The target is an (S)-ureidoglycine aminohydrolase cupin domain-containing protein from Paracoccaceae.

Target sequence: MSGITHVHRLGRDGAPEPADAAPGKLLAGSPRSDVWNAFSDPSGRFHAGIWRAEAGVRAVSYTETELCVILEGRVRLTSDDGSAEFGPGDAFVVAAGFSGTWECIGEVAKIYAILEP

Starting minibinder sequence: PPPQSGPEDTPEDAERAKRVAKLIKKMRKALKSGKISSELYVELLRIAFYAWKEGAEEYFERIKYELQ

Predicted starting complex, target first:
């Protein structure tokens, strides 16, 4: 397949990689999720792709920083100092240090970009 | 977040998550039926996170009380 060098399209056209939530981190609903990772840089610290998950609540603790753009569904993030909700078209960053819950209100799809420490 | 593969949970972690999940399931039903407000749901979700994180029985009892 031909393409343009160093330019990577994000999409869900191919087979995803299953990325189900671990049992000890699943606090409600379905553990089912899939990842279409489109790019990882040579250092292995930067990743970009699409994530899709069934409705549920996950315990999360970020050692990475993540840019999220919601494509489908709604997401609620809750920590000890607040709560924020995002829907289709919203973009937000979860910075390293966040600890709390990630709730998928219905089925969710998002673009992600992750920077590992 | 794309889930990152990590070390497998201990049996104790998984069991506590199941206890918390039973309560959150009741909270979500109560929210959908209008028995509790979205504001109370979010407050209870914060408490549920601490029940998961710390395991202290006070957090479990607080949620049960609010859902009566």

Every structure and binding outcome here comes from computation rather than experiment.

## Step 1: Asp9Pro

Which direction does the predicted affinity move with Asp9Pro? Upward, by a wide margin. In the binder's N-terminal loop, Asp9 rests against target Gly24 and hydrogen-bonds to its backbone. Proline gives up that bond but touches both Gly24 and Lys25, while binder Ser5 gains a hydrogen bond to target Thr63. The rigid ring may hold the loop in a shape that suits this surface. This variant becomes the current lead.

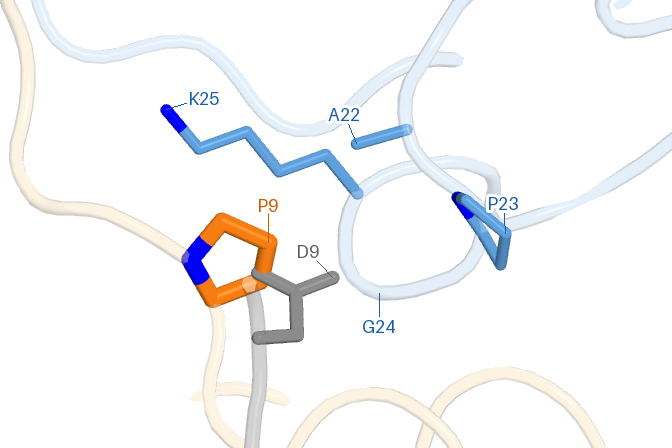
Asp9Pro beside target Pro23, Gly24 and Lys25, with the old side chain gray, the new one orange and target residues blue. In every panel, a dashed line is a polar contact in that particular model; the discussion ignores those that don't recur across predictions.

## Step 2: Leu45Val

Is Leu45Val predicted to be a gain-of-affinity mutation? No, modelled affinity is essentially unchanged. Leu45, in the binder's second helix, only grazes target Val57, Thr78, Thr101 and Glu103, whereas valine settles against Thr101. One closer contact may make up for several faint ones. The current lead keeps leucine.

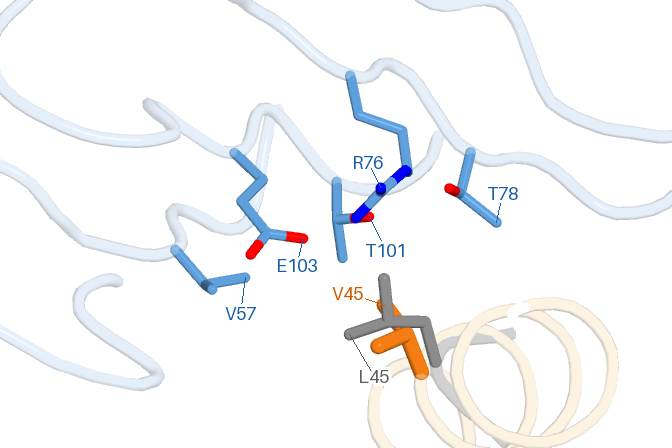
Leu45Val among target Val57, Thr78, Thr101 and Glu103.

## Step 3: Ala17Lys and Phe49Tyr

What is the call on Ala17Lys with Phe49Tyr: keep, cut, or indifferent? Cut; predicted binding worsens sharply. Ala17, in the binder's first helix, fits against target Gly24, which lysine merely brushes. In the second helix, Phe49 covers target Ala59, Ser99, Gly100 and Thr101; tyrosine retains the last two and reaches Leu27. A long, charged side chain may suit alanine's spot poorly, but this step cannot separate the mutations.

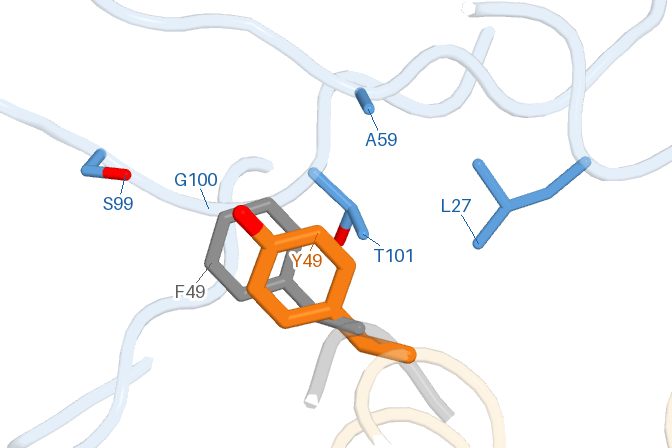
Phe49Tyr near target Leu27, Ala59, Gly100 and Thr101.

## Step 4: Ser5Thr and Val20Phe

Which way does modelled affinity go with Ser5Thr and Val20Phe? Steeply downward. In the current lead, loop residue Ser5 hydrogen-bonds to target Thr63, and Val20 in the first helix meets target Leu27. The variant cannot be placed reliably on the target, so its contacts are unknown. Both mutations add bulk, making crowding one possible cause.

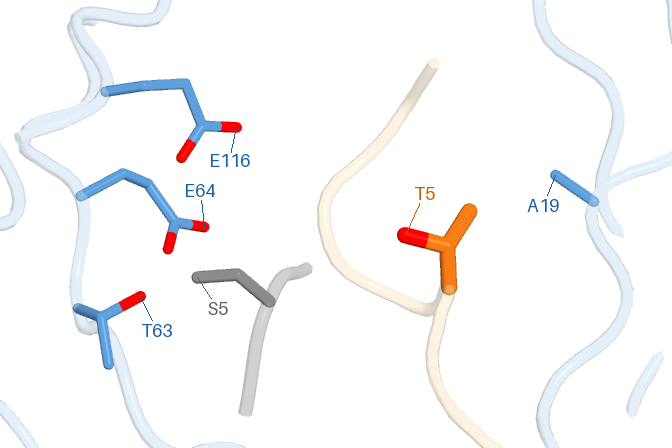
Ser5Thr, overlaid on the current lead's pose, near target Thr63 and Glu64.

## Step 5: Pro2His and Val20Met

Do Pro2His and Val20Met bring a predicted gain in affinity? No, they greatly reduce it. Near the binder's tip, Pro2 lies against target Tyr112 and Ile114, while binder Val20 touches target Leu27. No dependable binding arrangement emerges for the variant. A polar histidine or a longer, more flexible methionine could upset these hydrophobic contacts.

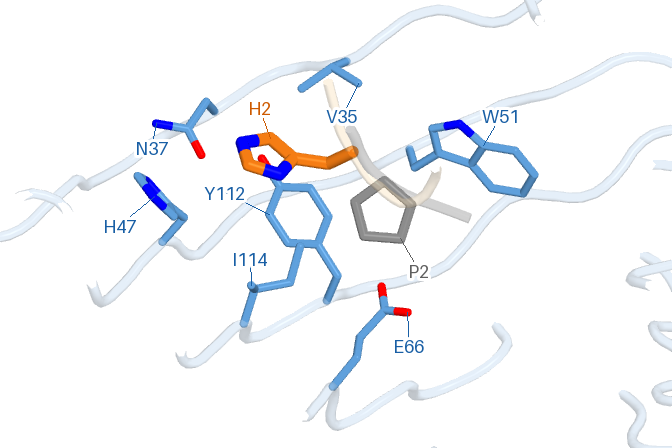
Pro2His with target Trp51, Tyr112 and Ile114.

## Step 6: Ile24Gln and Phe49Ser

Keep, cut, or indifferent for Ile24Gln with Phe49Ser? Cut; computed binding is far weaker. Ile24 in the binder's first helix nestles among target Leu27, Ala28 and Val57, and binder Phe49 covers the target patch around Gly100. With both turned polar, the binder's position becomes uncertain, plausibly because too little nonpolar surface remains to bury.

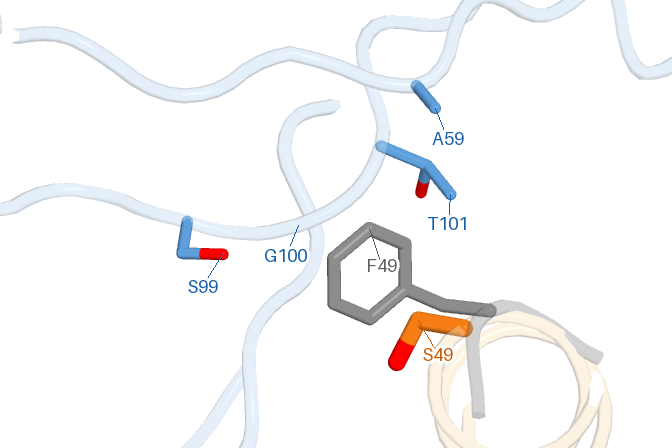
Phe49Ser, superimposed on the current lead's pose, by target Ala59, Ser99, Gly100 and Thr101.

## Step 7: Arg28Ile and Phe49Ala

Where do Arg28Ile and Phe49Ala take the predicted affinity? Far downward. Arg28, in the binder's first helix, forms a salt bridge with target Glu103 but also sits near the positive target Arg76. Isoleucine removes the charge, and alanine removes the ring that covers target Gly100 and Thr101. The variant has no trustworthy docked structure, and either loss could be responsible.

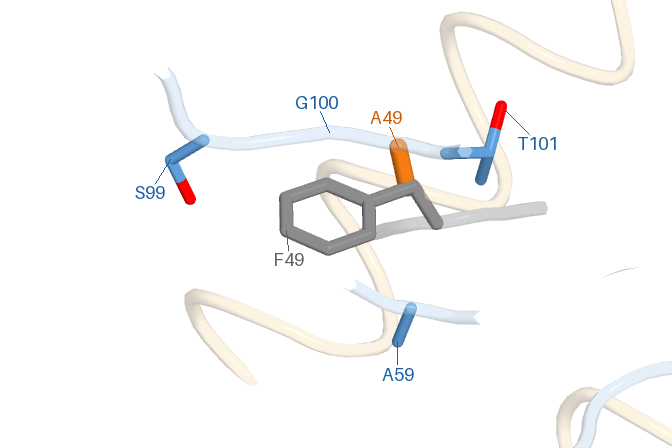
Phe49Ala opposite target Ala59, Ser99, Gly100 and Thr101.

## Step 8: Pro2Lys and Tyr41Gln

Is Pro2Lys with Tyr41Gln expected to raise affinity? No, predicted affinity falls heavily. Tyr41, in the binder's second helix, leans on target Arg76 and Glu103 and hydrogen-bonds to the latter. Glutamine lacks its broad ring, and lysine brings a charge to where binder Pro2 meets target Tyr112 and Ile114. Either might hurt, but the modelled complex is too uncertain to show new contacts.

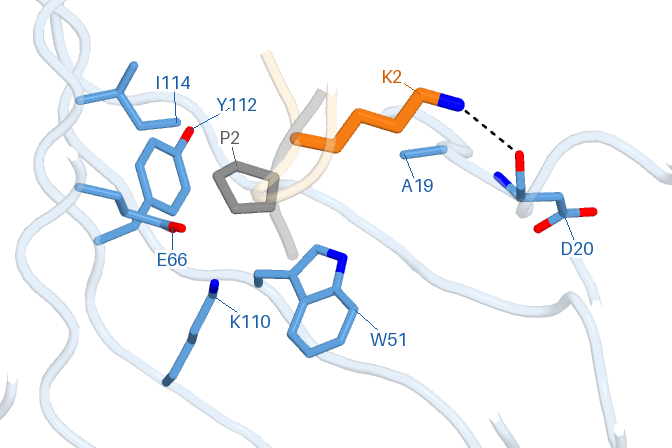
Pro2Lys near target Trp51, Lys110, Tyr112 and Ile114.

## Step 9: Ile24Met and Leu45Tyr

What is the verdict on Ile24Met with Leu45Tyr: keep, cut, or indifferent? Cut; modelled binding is much worse. Binder Met24 holds on to target Leu27 but loses Ala28 and Val57. Binder Tyr45 presses against target Thr78 and Thr101, hydrogen-bonding to the latter. Elsewhere, binder Arg28 loses its salt bridge, and the backbone of binder Pro7 loses a hydrogen bond to target Lys25. Tyrosine's added contacts apparently do not offset these losses.

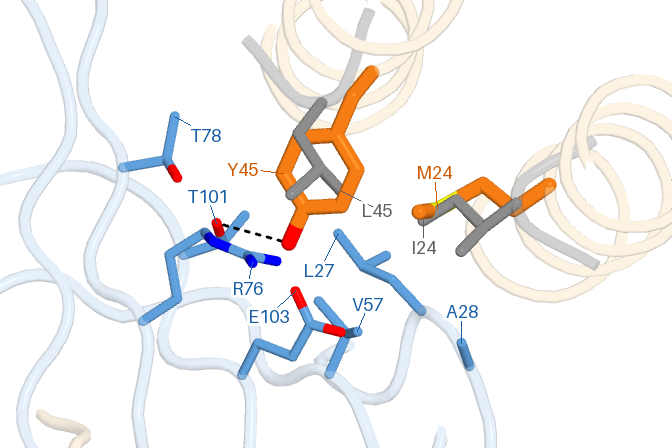
Leu45Tyr and Ile24Met with target Leu27, Ala28, Val57, Thr78 and Thr101.

## Step 10: Pro3Gly and Arg28Ile

Which direction does computed affinity move with Pro3Gly and Arg28Ile? Upward. In the binder's loop, Pro3 hardly reaches target Glu64, whereas the glycine backbone hydrogen-bonds to target Ser61 and Tyr62. Binder Ile28 makes no lasting target contact, so the salt bridge to Glu103 and the nearby like charge of Arg76 both drop out. A more pliable loop, less repulsion, or both may help. The pair enters the current lead.

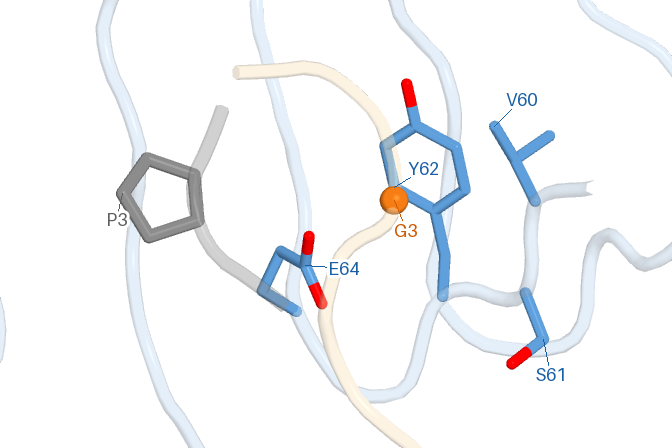
Pro3Gly by target Ser61, Tyr62 and Glu64, with the previous binder laid onto the new pose.

## Step 11: Asp13Gln and Ser38Lys

Are Asp13Gln and Ser38Lys a predicted gain-of-affinity pair? Yes, modelled affinity improves. Ser38, in the binder's second helix, has no regular partner, but lysine reaches target Glu85 to form a salt bridge, despite approaching Arg76. In the first helix, Gln13 touches target Gly24 more lightly than aspartate does, and binder Pro7 regains its bond to target Lys25. The salt bridge is a plausible contributor, though it is not tested alone. Both mutations join the current lead.

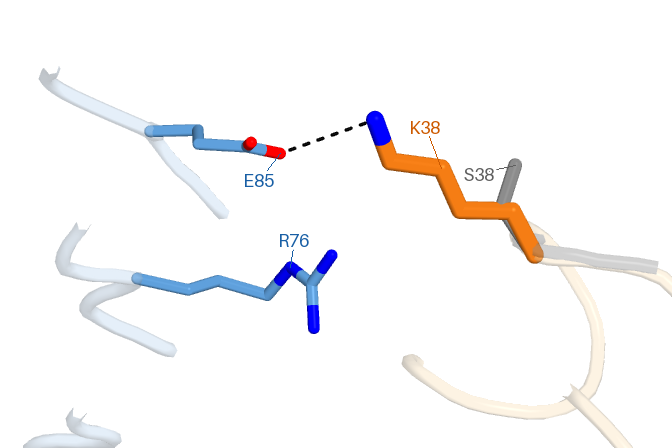
Ser38Lys with target Arg76 and Glu85.

## Step 12: Ile24Trp and Arg46Asn

Keep, cut, or indifferent on Ile24Trp with Arg46Asn? Cut; predicted binding worsens. Binder Trp24 retains target Ala28 and Val57 but loses Leu27. In the second helix, Arg46 lies along target Ser79 and Asp80; asparagine still touches Ser79 and adds hydrogen bonds to Asp80. The bulky indole may fit less well than isoleucine, or the new bonds may not replace arginine's packing.

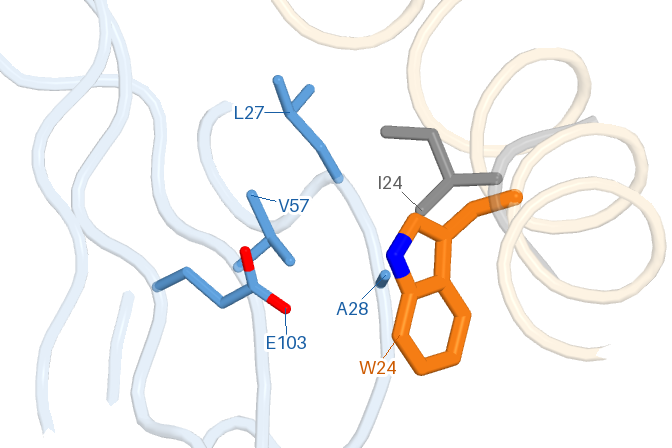
Ile24Trp beside target Leu27, Ala28 and Val57.

## Step 13: Phe49Arg

Which way does predicted affinity shift with Phe49Arg? Nowhere; it stays about level. Arginine loses phenylalanine's contact with target Ala59 but still lies across Gly100 and Thr101, adding a hydrogen bond to Ser99 and a salt bridge to Asp80. A long side chain with polar partners can apparently stand in for the ring. The current lead retains phenylalanine.

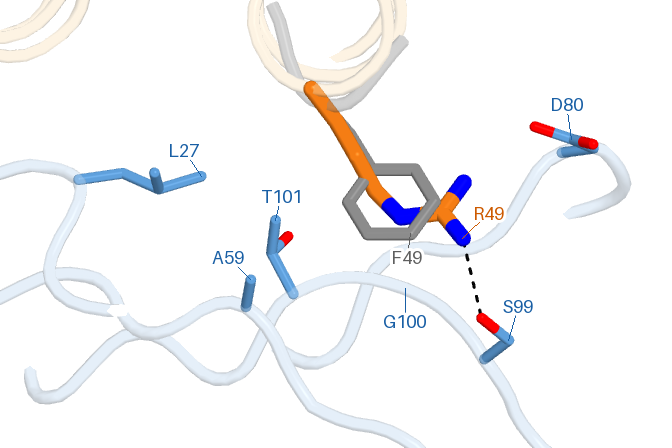
Phe49Arg among target Asp80, Ser99, Gly100 and Thr101.

## Step 14: Arg46Lys and Phe49Ala

Does Arg46Lys with Phe49Ala increase modelled affinity? No, it lowers it substantially. Binder Lys46 preserves the contacts with target Ser79 and Asp80 and adds Thr78. Binder Ala49, however, leaves the ring's patch almost bare, just skimming target Thr101. That lost coverage seems the likelier cause, in line with steps 6 and 7, although each includes a second mutation.

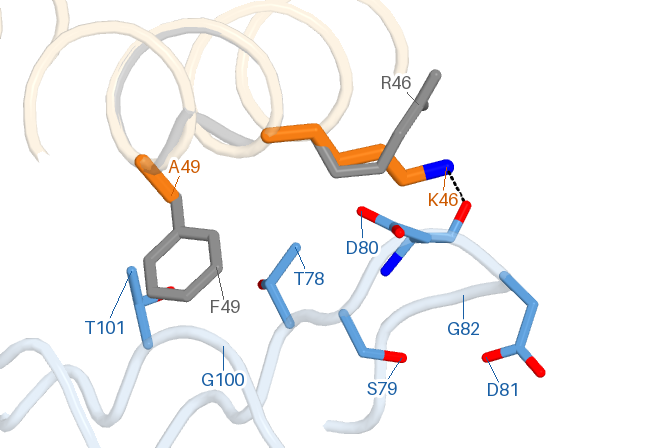
Arg46Lys and Phe49Ala with target Thr78, Ser79, Asp80, Gly100 and Thr101.

## Step 15: Phe49Tyr and Tyr65Lys

What is the call on Phe49Tyr with Tyr65Lys: keep, cut, or indifferent? Indifferent; predicted binding is roughly flat, and the current lead stands. Binder Tyr49 covers target Ala59, Gly100 and Thr101, most of phenylalanine's footprint. Position 65, in the binder's third helix, has no consistent target contact with either residue. This tolerance of tyrosine casts suspicion on Ala17Lys in step 3, though the surrounding design differs.

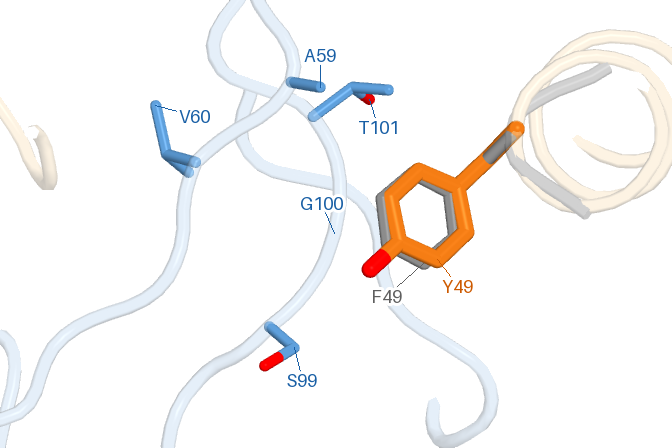
Phe49Tyr beside target Ala59, Ser99, Gly100 and Thr101.

## Step 16: Trp52Ser

Where does computed affinity go with Trp52Ser? Sharply downward. Trp52, in the binder's second helix, sits against target Leu27 and Ala59 and hydrogen-bonds to the backbone of target Gly24. With serine, the binder finds no convincing placement. This lone mutation marks the position as important, probably because the indole supplies both a broad hydrophobic face and a well-placed hydrogen-bond donor.

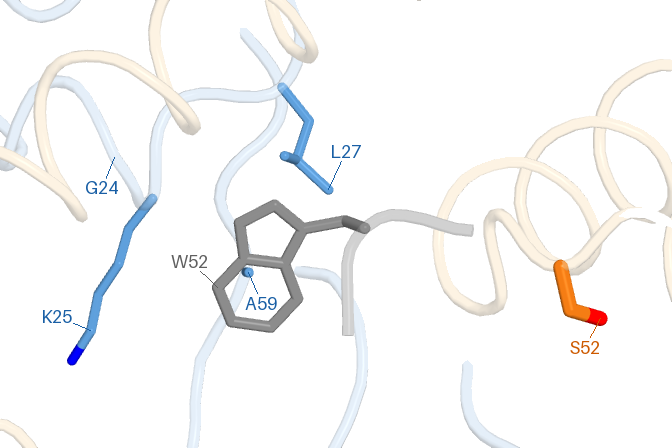
Trp52Ser, overlaid on the current lead's pose, near target Gly24, Leu27 and Ala59.

## Step 17: Ala21Ile and Arg46Met

Is Ala21Ile with Arg46Met a predicted gain in affinity? No, it is a large predicted loss. In the binder's first helix, isoleucine firms up Ala21's faint contact with target Leu27. Binder Met46 keeps target Ser79 and Asp80 and adds Thr78, while binder Ile24 loses target Val57. These contacts do not readily explain so large a drop. Extra bulk may shift the helix, or the positive charge near Asp80 may be missed.

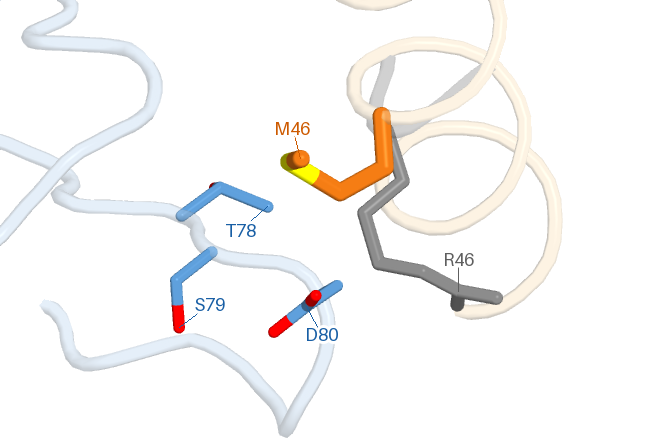
Arg46Met alongside target Thr78, Ser79 and Asp80.

## Step 18: Gly3Asp

Keep, cut, or indifferent for Gly3Asp? Indifferent; modelled binding hardly changes. In the current lead, the Gly3 backbone hydrogen-bonds to target Tyr62 and Glu64, whereas aspartate only brushes target Lys25, Val60 and Glu64. The contacts leave it unclear why losing those bonds costs so little. Glycine stays.

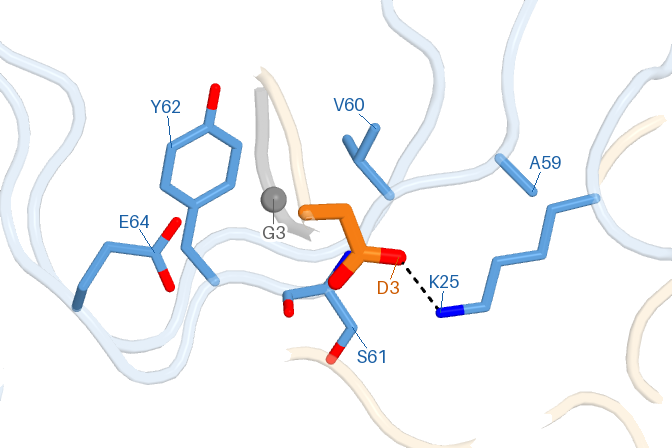
Gly3Asp near target Lys25, Val60, Tyr62 and Glu64.

## The best design and what the target favors

The top-ranked design is the variant from step 11, carrying Pro3Gly, Asp9Pro, Asp13Gln, Arg28Ile and Ser38Lys. It is predicted to bind far better than the start, and its interface is modelled with confidence.

Final sequence: PPGQSGPEPTPEQAERAKRVAKLIKKMIKALKSGKISKELYVELLRIAFYAWKEGAEEYFERIKYELQ

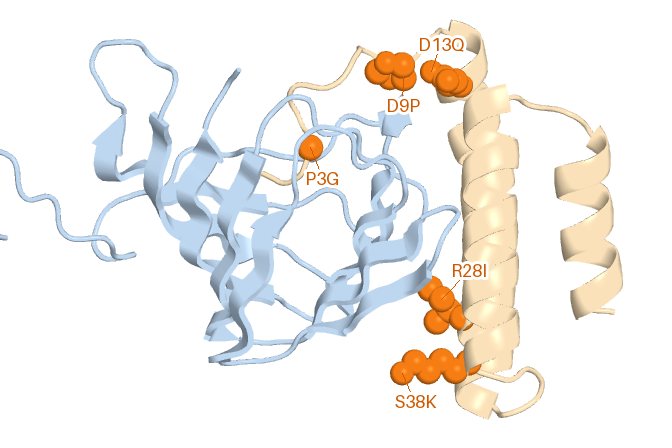
The whole final complex, with the target pale blue, the binder pale orange and side chains that differ from the start as orange spheres.

The predictions favor a binder that covers the target's hydrophobic Leu27, Ala28, Val57 and Ala59. Binder Trp52 is the best-supported anchor there, joined by the branched Val20 and Ile24, whose replacements fare poorly but appear only in pairs. Binder position 49 seems to need a side chain large enough to span target Gly100 and Thr101: phenylalanine, tyrosine or arginine.

Against target Gly24, the predictions favor proline at binder position 9 and, less certainly, a small residue at 17. The binder's N-terminal loop also lays Pro2 against target Trp51 and Trp102 and hydrogen-bonds along target Ser61 to Glu64. On the polar side, the favored arrangement pairs binder Tyr41 with target Glu103, binder Lys38 with target Glu85, and binder Arg46 and Tyr50 with target Asp80. A salt bridge from binder position 28 is dispensable, position 3 accepts aspartate, and position 45 accepts valine.

The predictions argue against shrinking binder residue 49 or 52 and, more tentatively, against enlarging 17, 20, 21 or 24 or putting polar side chains at 2 or 24. They also caution against judging a mutation by its new contacts alone, since several variants gain contacts and still rank lower.